Target: AlpA family phage regulatory protein, from Bacteria.

Target sequence: MGGEIPEYGLLRLSKVLQLIPVSKTTWWAGVRSGRFPKPVKLGPHTTCWYWQDIQPLIEKPPPRS

Starting binder, an 81-residue minibinder: SLIEVIREFIEMIRRGEFSDEEFLSLADRFLENEEYFSEEYDDLADTLFMVRIYPDDEEEKENALSFLEEFLEELEAEENQ

The two are predicted to dock like this:
Amino acid sequence: MGGEIPEYGLLRLSKVLQLIPVSKTTWWAGVRSGRFPKPVKLGPHTTCWYWQDIQPLIEKPPPRS
Amino acid sequence: SLIEVIREFIEMIRRGEFSDEEFLSLADRFLENEEYFSEEYDDLADTLFMVRIYPDDEEEKENALSFLEEFLEELEAEENQ
């Protein structure tokens, strides 16, 4: 999309994993270690990630080897 | 069973002392219950991992206990039908 993307758009984990295809346990291990961004709570039952934190992970694909 | 896993999570969080191995073992058993996949199931999984990662967050621990108890009540109601 050519339009402006909000700096604070929110994604739930199921959407994050569609974009960054790792297992849930791999993702949470990365959150714990700092490799992946920390979540925010949108509500007591709802855990999300800011789009601006996820976007750089998609734009830097794994090495070509 | 999933009911047993949920009860173990409740006890674990109330006790407040558990190793990474204990948590991950329960989490693996929880995540193996594909017949219960739903947004609520996924939300609960996320909340449990938040408790593991942020062990000093008492508010999230209480939130997780409330969520686990609600989920357990729903599962037990379905089993008794």
């Amino acid at each position: 999309m050519g339009g402006e993307i909000p700096e604070y758009g929110l994604l739930r984990l199921s959407k994050v994993l569609q974009l960054i295809p790792v297992s849930k346990t791999t993702w949470w291990a990365g959150v714990r270690s700092g490799r992946f961004p920390k979540p925010v709570k949108l509500g007591p039952h709802t855990t999300c990630w800011y789009w601006q934190d996820i976007q750089p992970l998609i734009e830097k694909p794994p090495p070509r080897s | 069973s999933l009911i047993e896993v949920i009860r173990e999570f409740i006890e674990m969080i109330r006790r407040g002392e558990f190793s990474d191995e204990e948590f991950l073992s329960l989490a693996d058993r929880f995540l193996e219950n594909e017949e219960y996949f739903s947004e609520e199931y996924d939300d609960l999984a996320d909340t449990l991992f938040m408790v593991r990662i942020y062990p000093d967050d008492e508010e999230e621990k209480e939130n997780a206990l409330s969520f686990l108890e609600e989920f357990l009540e729903e599962l037990e109601a379905e089993e008794n039908q």

The structures described here are computed, and so are the effects, each judged by comparing how a structure prediction model scores the interface with and without the change; nothing has been measured.

### Trial 1: Glu60→Pro

Note: Glu60→Pro in the starting binder is expected to weaken the complex with the target. In the template, Glu60 sits on helix 4 of the binder, where it lies against target Lys41 and forms a salt bridge with it. Pro60 keeps neither contact. The effects also spread to neighbors: binder Asp43 no longer packs on target His45, and binder Asn63 loses its hydrogen bond to the backbone of target Pro44. Binder Asp46 picks up a contact with target Thr47, which does not make up the difference. Proline fits poorly inside a helix, so a local disturbance of helix 4 probably adds to the loss of the charged side chain. Glu60 stays in the template.

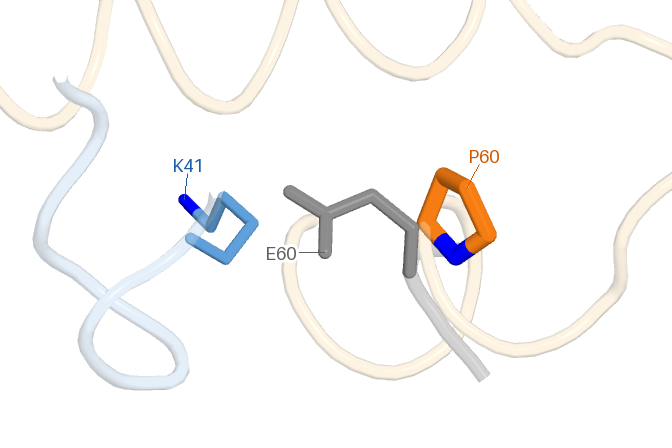
Close-up of Glu60→Pro, with the old side chain in gray, the new one in orange and target residue Lys41 in blue. Throughout, dashed lines are the polar contacts of just the one model drawn; the text goes by what most predictions agree on, which may be fewer bonds.

### Trial 2: Arg52→Trp

If Arg52→Trp is introduced into the binder, binding to the target is predicted to improve. Arg52 lies on helix 3 of the binder, close to target Arg32, and two positive charges near each other tend to repel. Trp52 removes that clash of charges and packs on target Trp28, Ala29 and Arg32. Elsewhere, binder Leu31 now touches target Lys24 and binder Asp46 reaches target Thr47, while the hydrogen bond between binder Thr47 and target Lys41 disappears. The likely reason for the gain is that a broad aromatic side chain replaces an unfavorable charge. Trp52 is carried forward in the template.

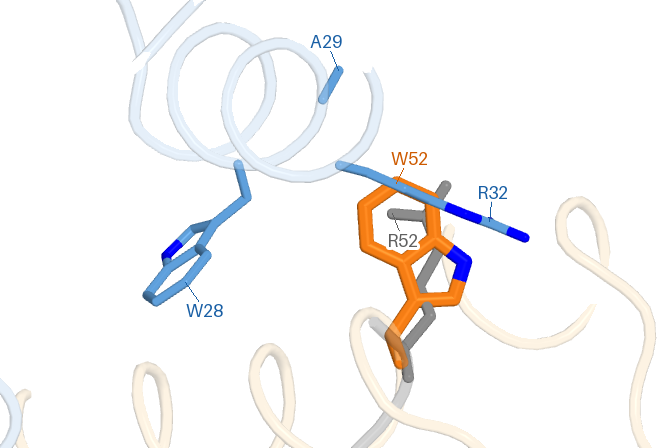
Close-up of Arg52→Trp, with target residues Trp28, Ala29 and Arg32.

### Trial 3: Glu76→Ile

According to the structural model, Glu76→Ile leaves binding to the target essentially unaffected. Residue 76 is near the end of helix 4 of the binder, and neither the glutamate nor the isoleucine makes a lasting contact with the target. Exchanging a charged side chain for a greasy one therefore changes nothing at the modelled interface, and distance is the probable explanation. The template keeps Glu76.

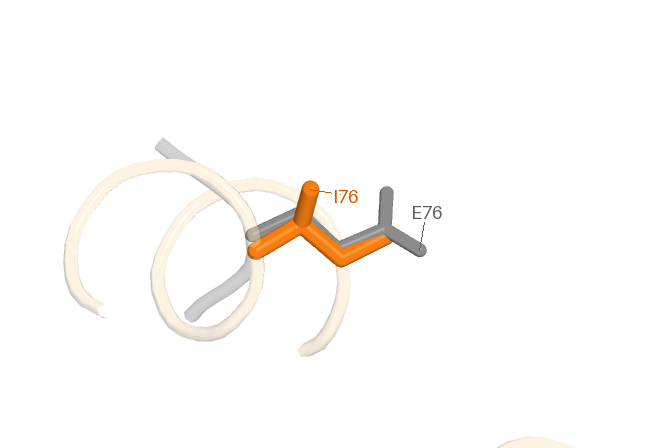
Close-up of Glu76→Ile, where no target residue is close enough to be drawn.

### Trial 4: Glu60→Tyr

Note: Glu60→Tyr is expected to leave the complex with the target about as strong as before. This is the helix 4 position seen in the first trial, now tested with Trp52 in place. Glu60 pairs its negative charge with target Lys41; Tyr60 gives up the salt bridge but lays its ring against the same lysine. Binder Asn63 again loses its hydrogen bond to the backbone of target Pro44. The new packing on Lys41 may offset the lost polar contacts, since tyrosine, unlike proline, is at ease in a helix. With no clear gain, Glu60 remains in the template.

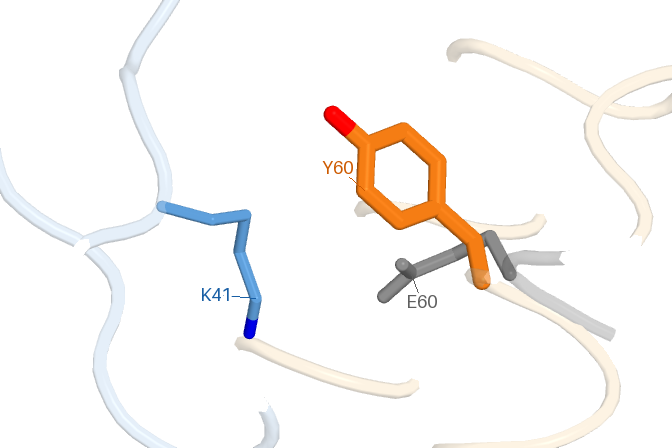
Close-up of Glu60→Tyr, with target residue Lys41.

### Trial 5: Phe49→Met

If Phe49→Met is introduced into the binder, binding to the target is predicted to weaken. Phe49 is on helix 3 of the binder and packs on target Trp28. Met49 packs on the same tryptophan, so the list of contacts looks unchanged and does not by itself account for the loss. A plausible reading is that ring against ring suits this spot better than a flexible, unbranched side chain, even though both are hydrophobic. The template retains Phe49.

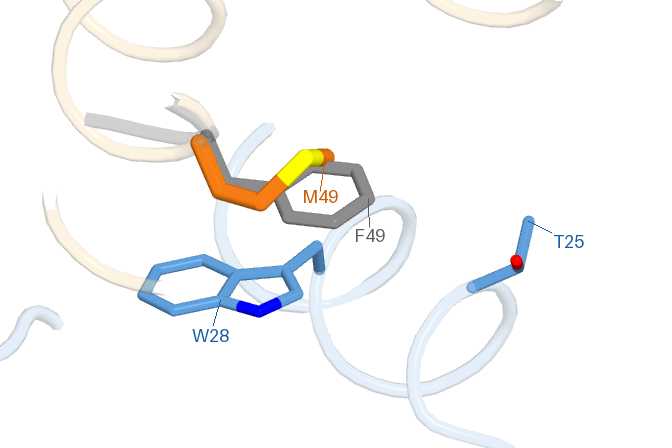
Close-up of Phe49→Met, with target residues Thr25 and Trp28.

### Trial 6: Asp46→Leu

According to the structural model, Asp46→Leu greatly decreases binding to the target. In the template, Asp46 lies on helix 3 of the binder and touches target Leu13, Trp28 and Thr47. With Leu46, the model no longer settles on a trustworthy placement of the binder, so the new contacts cannot be compared with the old. Leucine might seem a natural partner for Leu13 and Trp28, yet the prediction goes strongly the other way. The substitution removes a negative charge and adds a hydrophobic side chain, but the contacts do not show which of these matters. Asp46 stays.

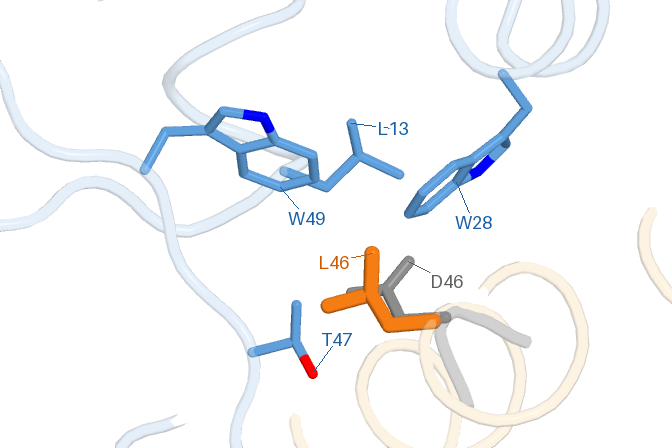
Close-up of Asp46→Leu, with target residues Leu13, Trp28, Thr47 and Trp49.

### Trial 7: Tyr54→Thr

Note: Tyr54→Thr is expected to leave the complex with the target roughly unchanged. Tyr54 sits in the loop just after helix 3 of the binder, and in this template it only grazes target Lys38. The shorter Thr54 has no lasting contact with the target, and neighboring binder Ile53 stops packing on target Val31. Because the tyrosine contributes so little contact here, its removal probably costs little. Tyr54 is kept in the template.

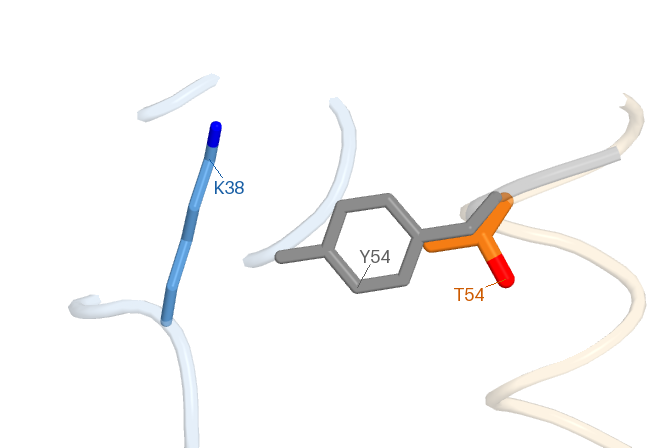
Close-up of Tyr54→Thr, with target residue Lys38.

### Trial 8: Ile53→Ala

If Ile53→Ala is introduced into the binder, binding to the target is predicted to improve. Ile53, at the end of helix 3 of the binder, packs on target Trp28, Val31 and Arg32. Ala53 is much smaller and keeps only the contact with Arg32. Its neighbors gain, however: binder Tyr54 now packs on target Val31 and Pro39, and the hydrogen bond between binder Thr47 and target Lys41 returns. The smaller side chain probably leaves room for Tyr54 to settle against the target. Ala53 joins Trp52 in the template.

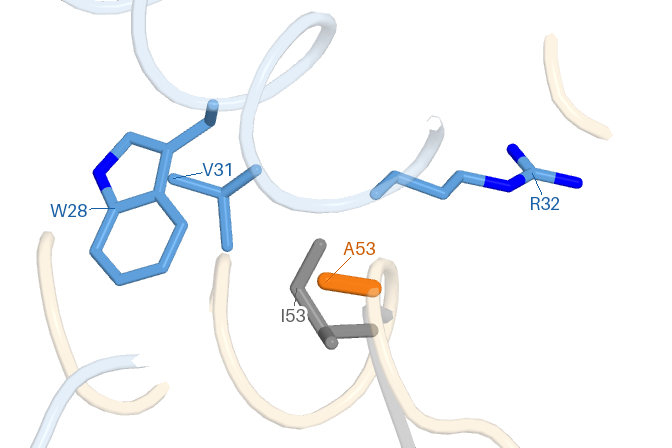
Close-up of Ile53→Ala, with target residues Trp28, Val31 and Arg32.

### Trial 9: Tyr54→His

According to the structural model, Tyr54→His decreases binding to the target. With Ala53 beside it, Tyr54 in the binder's loop now packs on target Val31, Lys38 and Pro39. His54 holds on to Lys38 alone. Histidine is smaller and more polar than tyrosine, which probably makes it a poorer match for the hydrophobic Val31 and Pro39. The template keeps Tyr54.

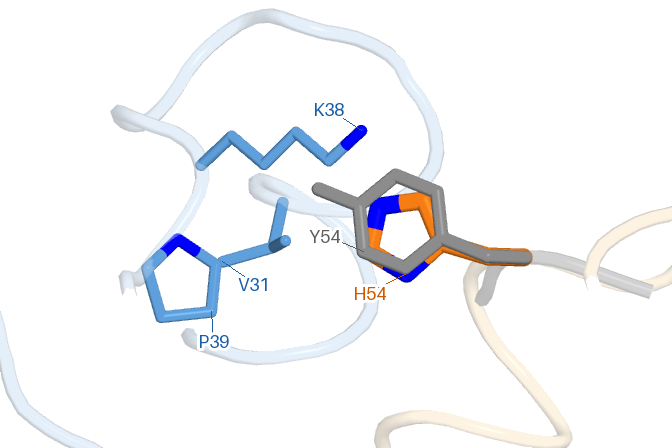
Close-up of Tyr54→His, with target residues Val31, Lys38 and Pro39.

### Trial 10: Glu76→Ile

Note: Glu76→Ile, repeated now that the template carries Ala53, is expected to leave the complex with the target unchanged. As before, neither side chain at this helix 4 position of the binder has a lasting contact with the target. The site still appears too remote for its chemistry to matter. Glu76 remains.

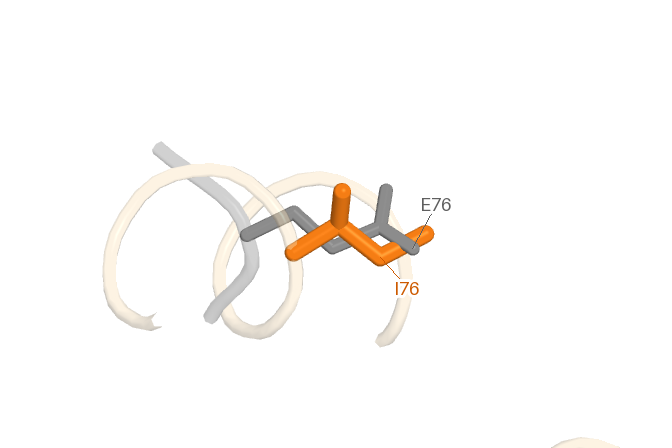
Close-up of Glu76→Ile in the template carrying Ala53, where no target residue is close enough to be drawn.

### Trial 11: Asp28→Ala

If Asp28→Ala is introduced into the binder, binding to the target is predicted to stay about the same. Asp28, on helix 2 of the binder, makes only a marginal contact with target Thr25, and Ala28 makes none that lasts. Losing so slight a contact probably has little to cost, even though a charge goes with it. Asp28 stays in the template.

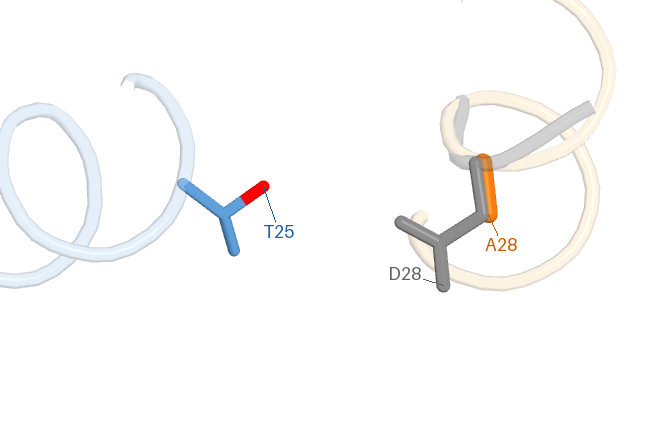
Close-up of Asp28→Ala, with target residue Thr25.

### Trial 12: Ala45→Gly

According to the structural model, Ala45→Gly leaves binding to the target about the same. Ala45 is on helix 3 of the binder, at the fringe of target Lys24, and Gly45 loses even that faint touch. Glycine generally makes helices more flexible, but no clear penalty appears in this prediction, probably because so little contact is at stake. The template keeps Ala45.

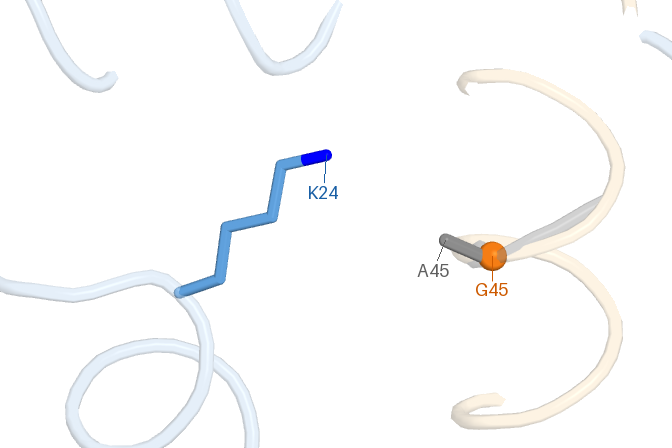
Close-up of Ala45→Gly, with target residue Lys24.

### Trial 13: Ala53→Lys

Note: Ala53→Lys is expected to weaken the complex with the target severely. Ala53 rests on target Arg32; Lys53 packs on target Val31 instead. Binder Tyr54 loses its contacts with Val31 and Lys38, and the hydrogen bond between binder Thr47 and target Lys41 is gone. A long, positively charged side chain probably suits this place badly, both crowding Tyr54 and adding charge near Arg32. Ala53 is retained.

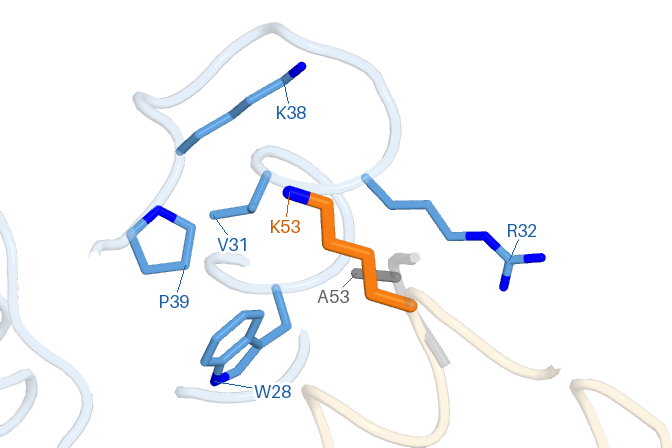
Close-up of Ala53→Lys, with target residues Trp28, Val31, Arg32, Lys38 and Pro39.

### Trial 14: Asp20→Gly

If Asp20→Gly is introduced into the binder, binding to the target is predicted to weaken. Asp20, on helix 2 of the binder, forms a salt bridge with target Arg32. Gly20 has no side chain to replace it and makes no lasting contact. The loss of this pairing of opposite charges is the likely cause. Asp20 stays in the template.

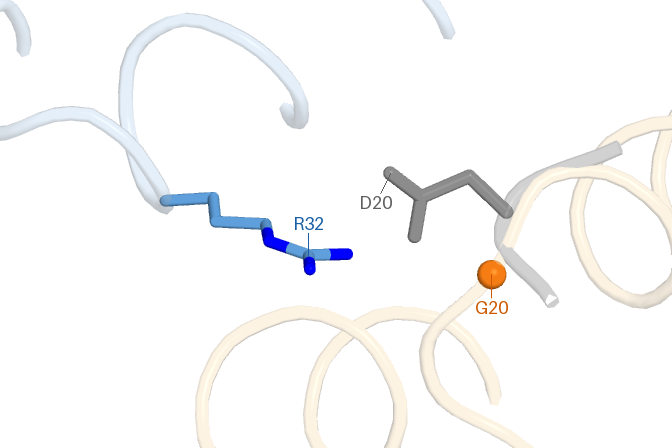
Close-up of Asp20→Gly, with target residue Arg32.

### Trial 15: Glu70→Leu

According to the structural model, Glu70→Leu leaves binding to the target about the same. Residue 70, on helix 4 of the binder, only brushes target His45, whether it is glutamate or leucine. The hydrogen bond between binder Thr47 and target Lys41 is lost, yet the prediction barely moves. A side chain at the edge of the interface probably has little influence, charged or not. Glu70 remains.

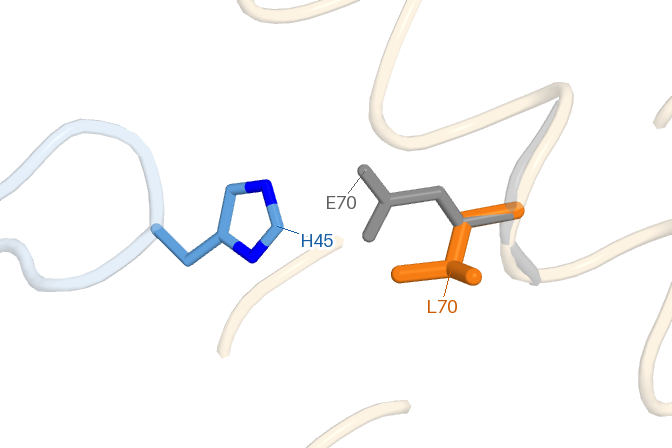
Close-up of Glu70→Leu, with target residue His45.

### Trial 16: Ala53→Leu

Note: Ala53→Leu is expected to weaken the complex with the target. Leu53 packs on target Val31 as well as Arg32, so the residue itself gains contact. In exchange, binder Tyr54 drops its contacts with Val31 and Lys38, and the hydrogen bond between binder Thr47 and target Lys41 disappears. Bulk at position 53 probably displaces Tyr54, even when that bulk is uncharged. Ala53 stays in the template.

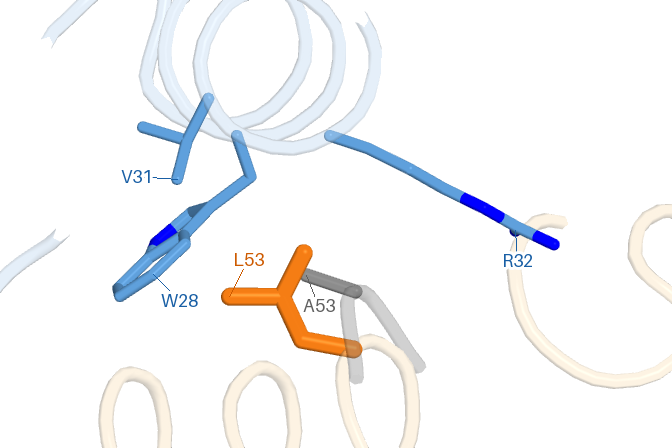
Close-up of Ala53→Leu, with target residues Trp28, Val31 and Arg32.

### The resulting design

The best design is the starting binder with Arg52→Trp/Ile53→Ala. It is predicted to bind far better than the start, and the model is confident of its interface.

Final binder: SLIEVIREFIEMIRRGEFSDEEFLSLADRFLENEEYFSEEYDDLADTLFMVWAYPDDEEEKENALSFLEEFLEELEAEENQ

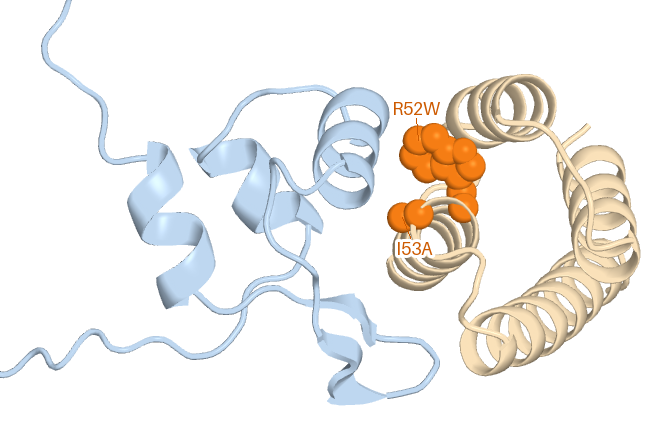
The whole final complex, with the target in pale blue, the binder in pale orange and the side chains that differ from the start, Trp52 and Ala53, as orange spheres.

### What this target wants from a binder

The predictions favor a binder whose helix 3 presents aromatic side chains to target Trp28. Phe49 does better there than methionine, and Trp52, which also covers Ala29 and Arg32, does better than an arginine facing Arg32.

Next to Trp52, position 53 needs to be small. Alanine is favored over isoleucine, leucine and, most strongly, lysine, apparently because it lets Tyr54 reach Val31, Lys38 and Pro39. Once Tyr54 is settled there, histidine is a poor replacement; threonine looked neutral only before Ala53 was in place, so it remains untested in the final setting.

The target's positive charges call for acidic partners. Asp20 opposite Arg32 is supported by the loss seen with glycine. Asp42 with Lys24 and Asp43 with Arg12 look sensible on the same grounds, but neither was varied. Opposite Lys41, position 60 accepts glutamate or tyrosine but not proline. Asp46 should be left alone, at least as far as leucine is concerned, though the reason is unclear.

Avoid adding positive charge near Arg32, bulk at position 53 and proline within helix 4. The tested changes at positions 28, 45, 70 and 76 have little predicted effect, so effort is better spent at the center of the interface.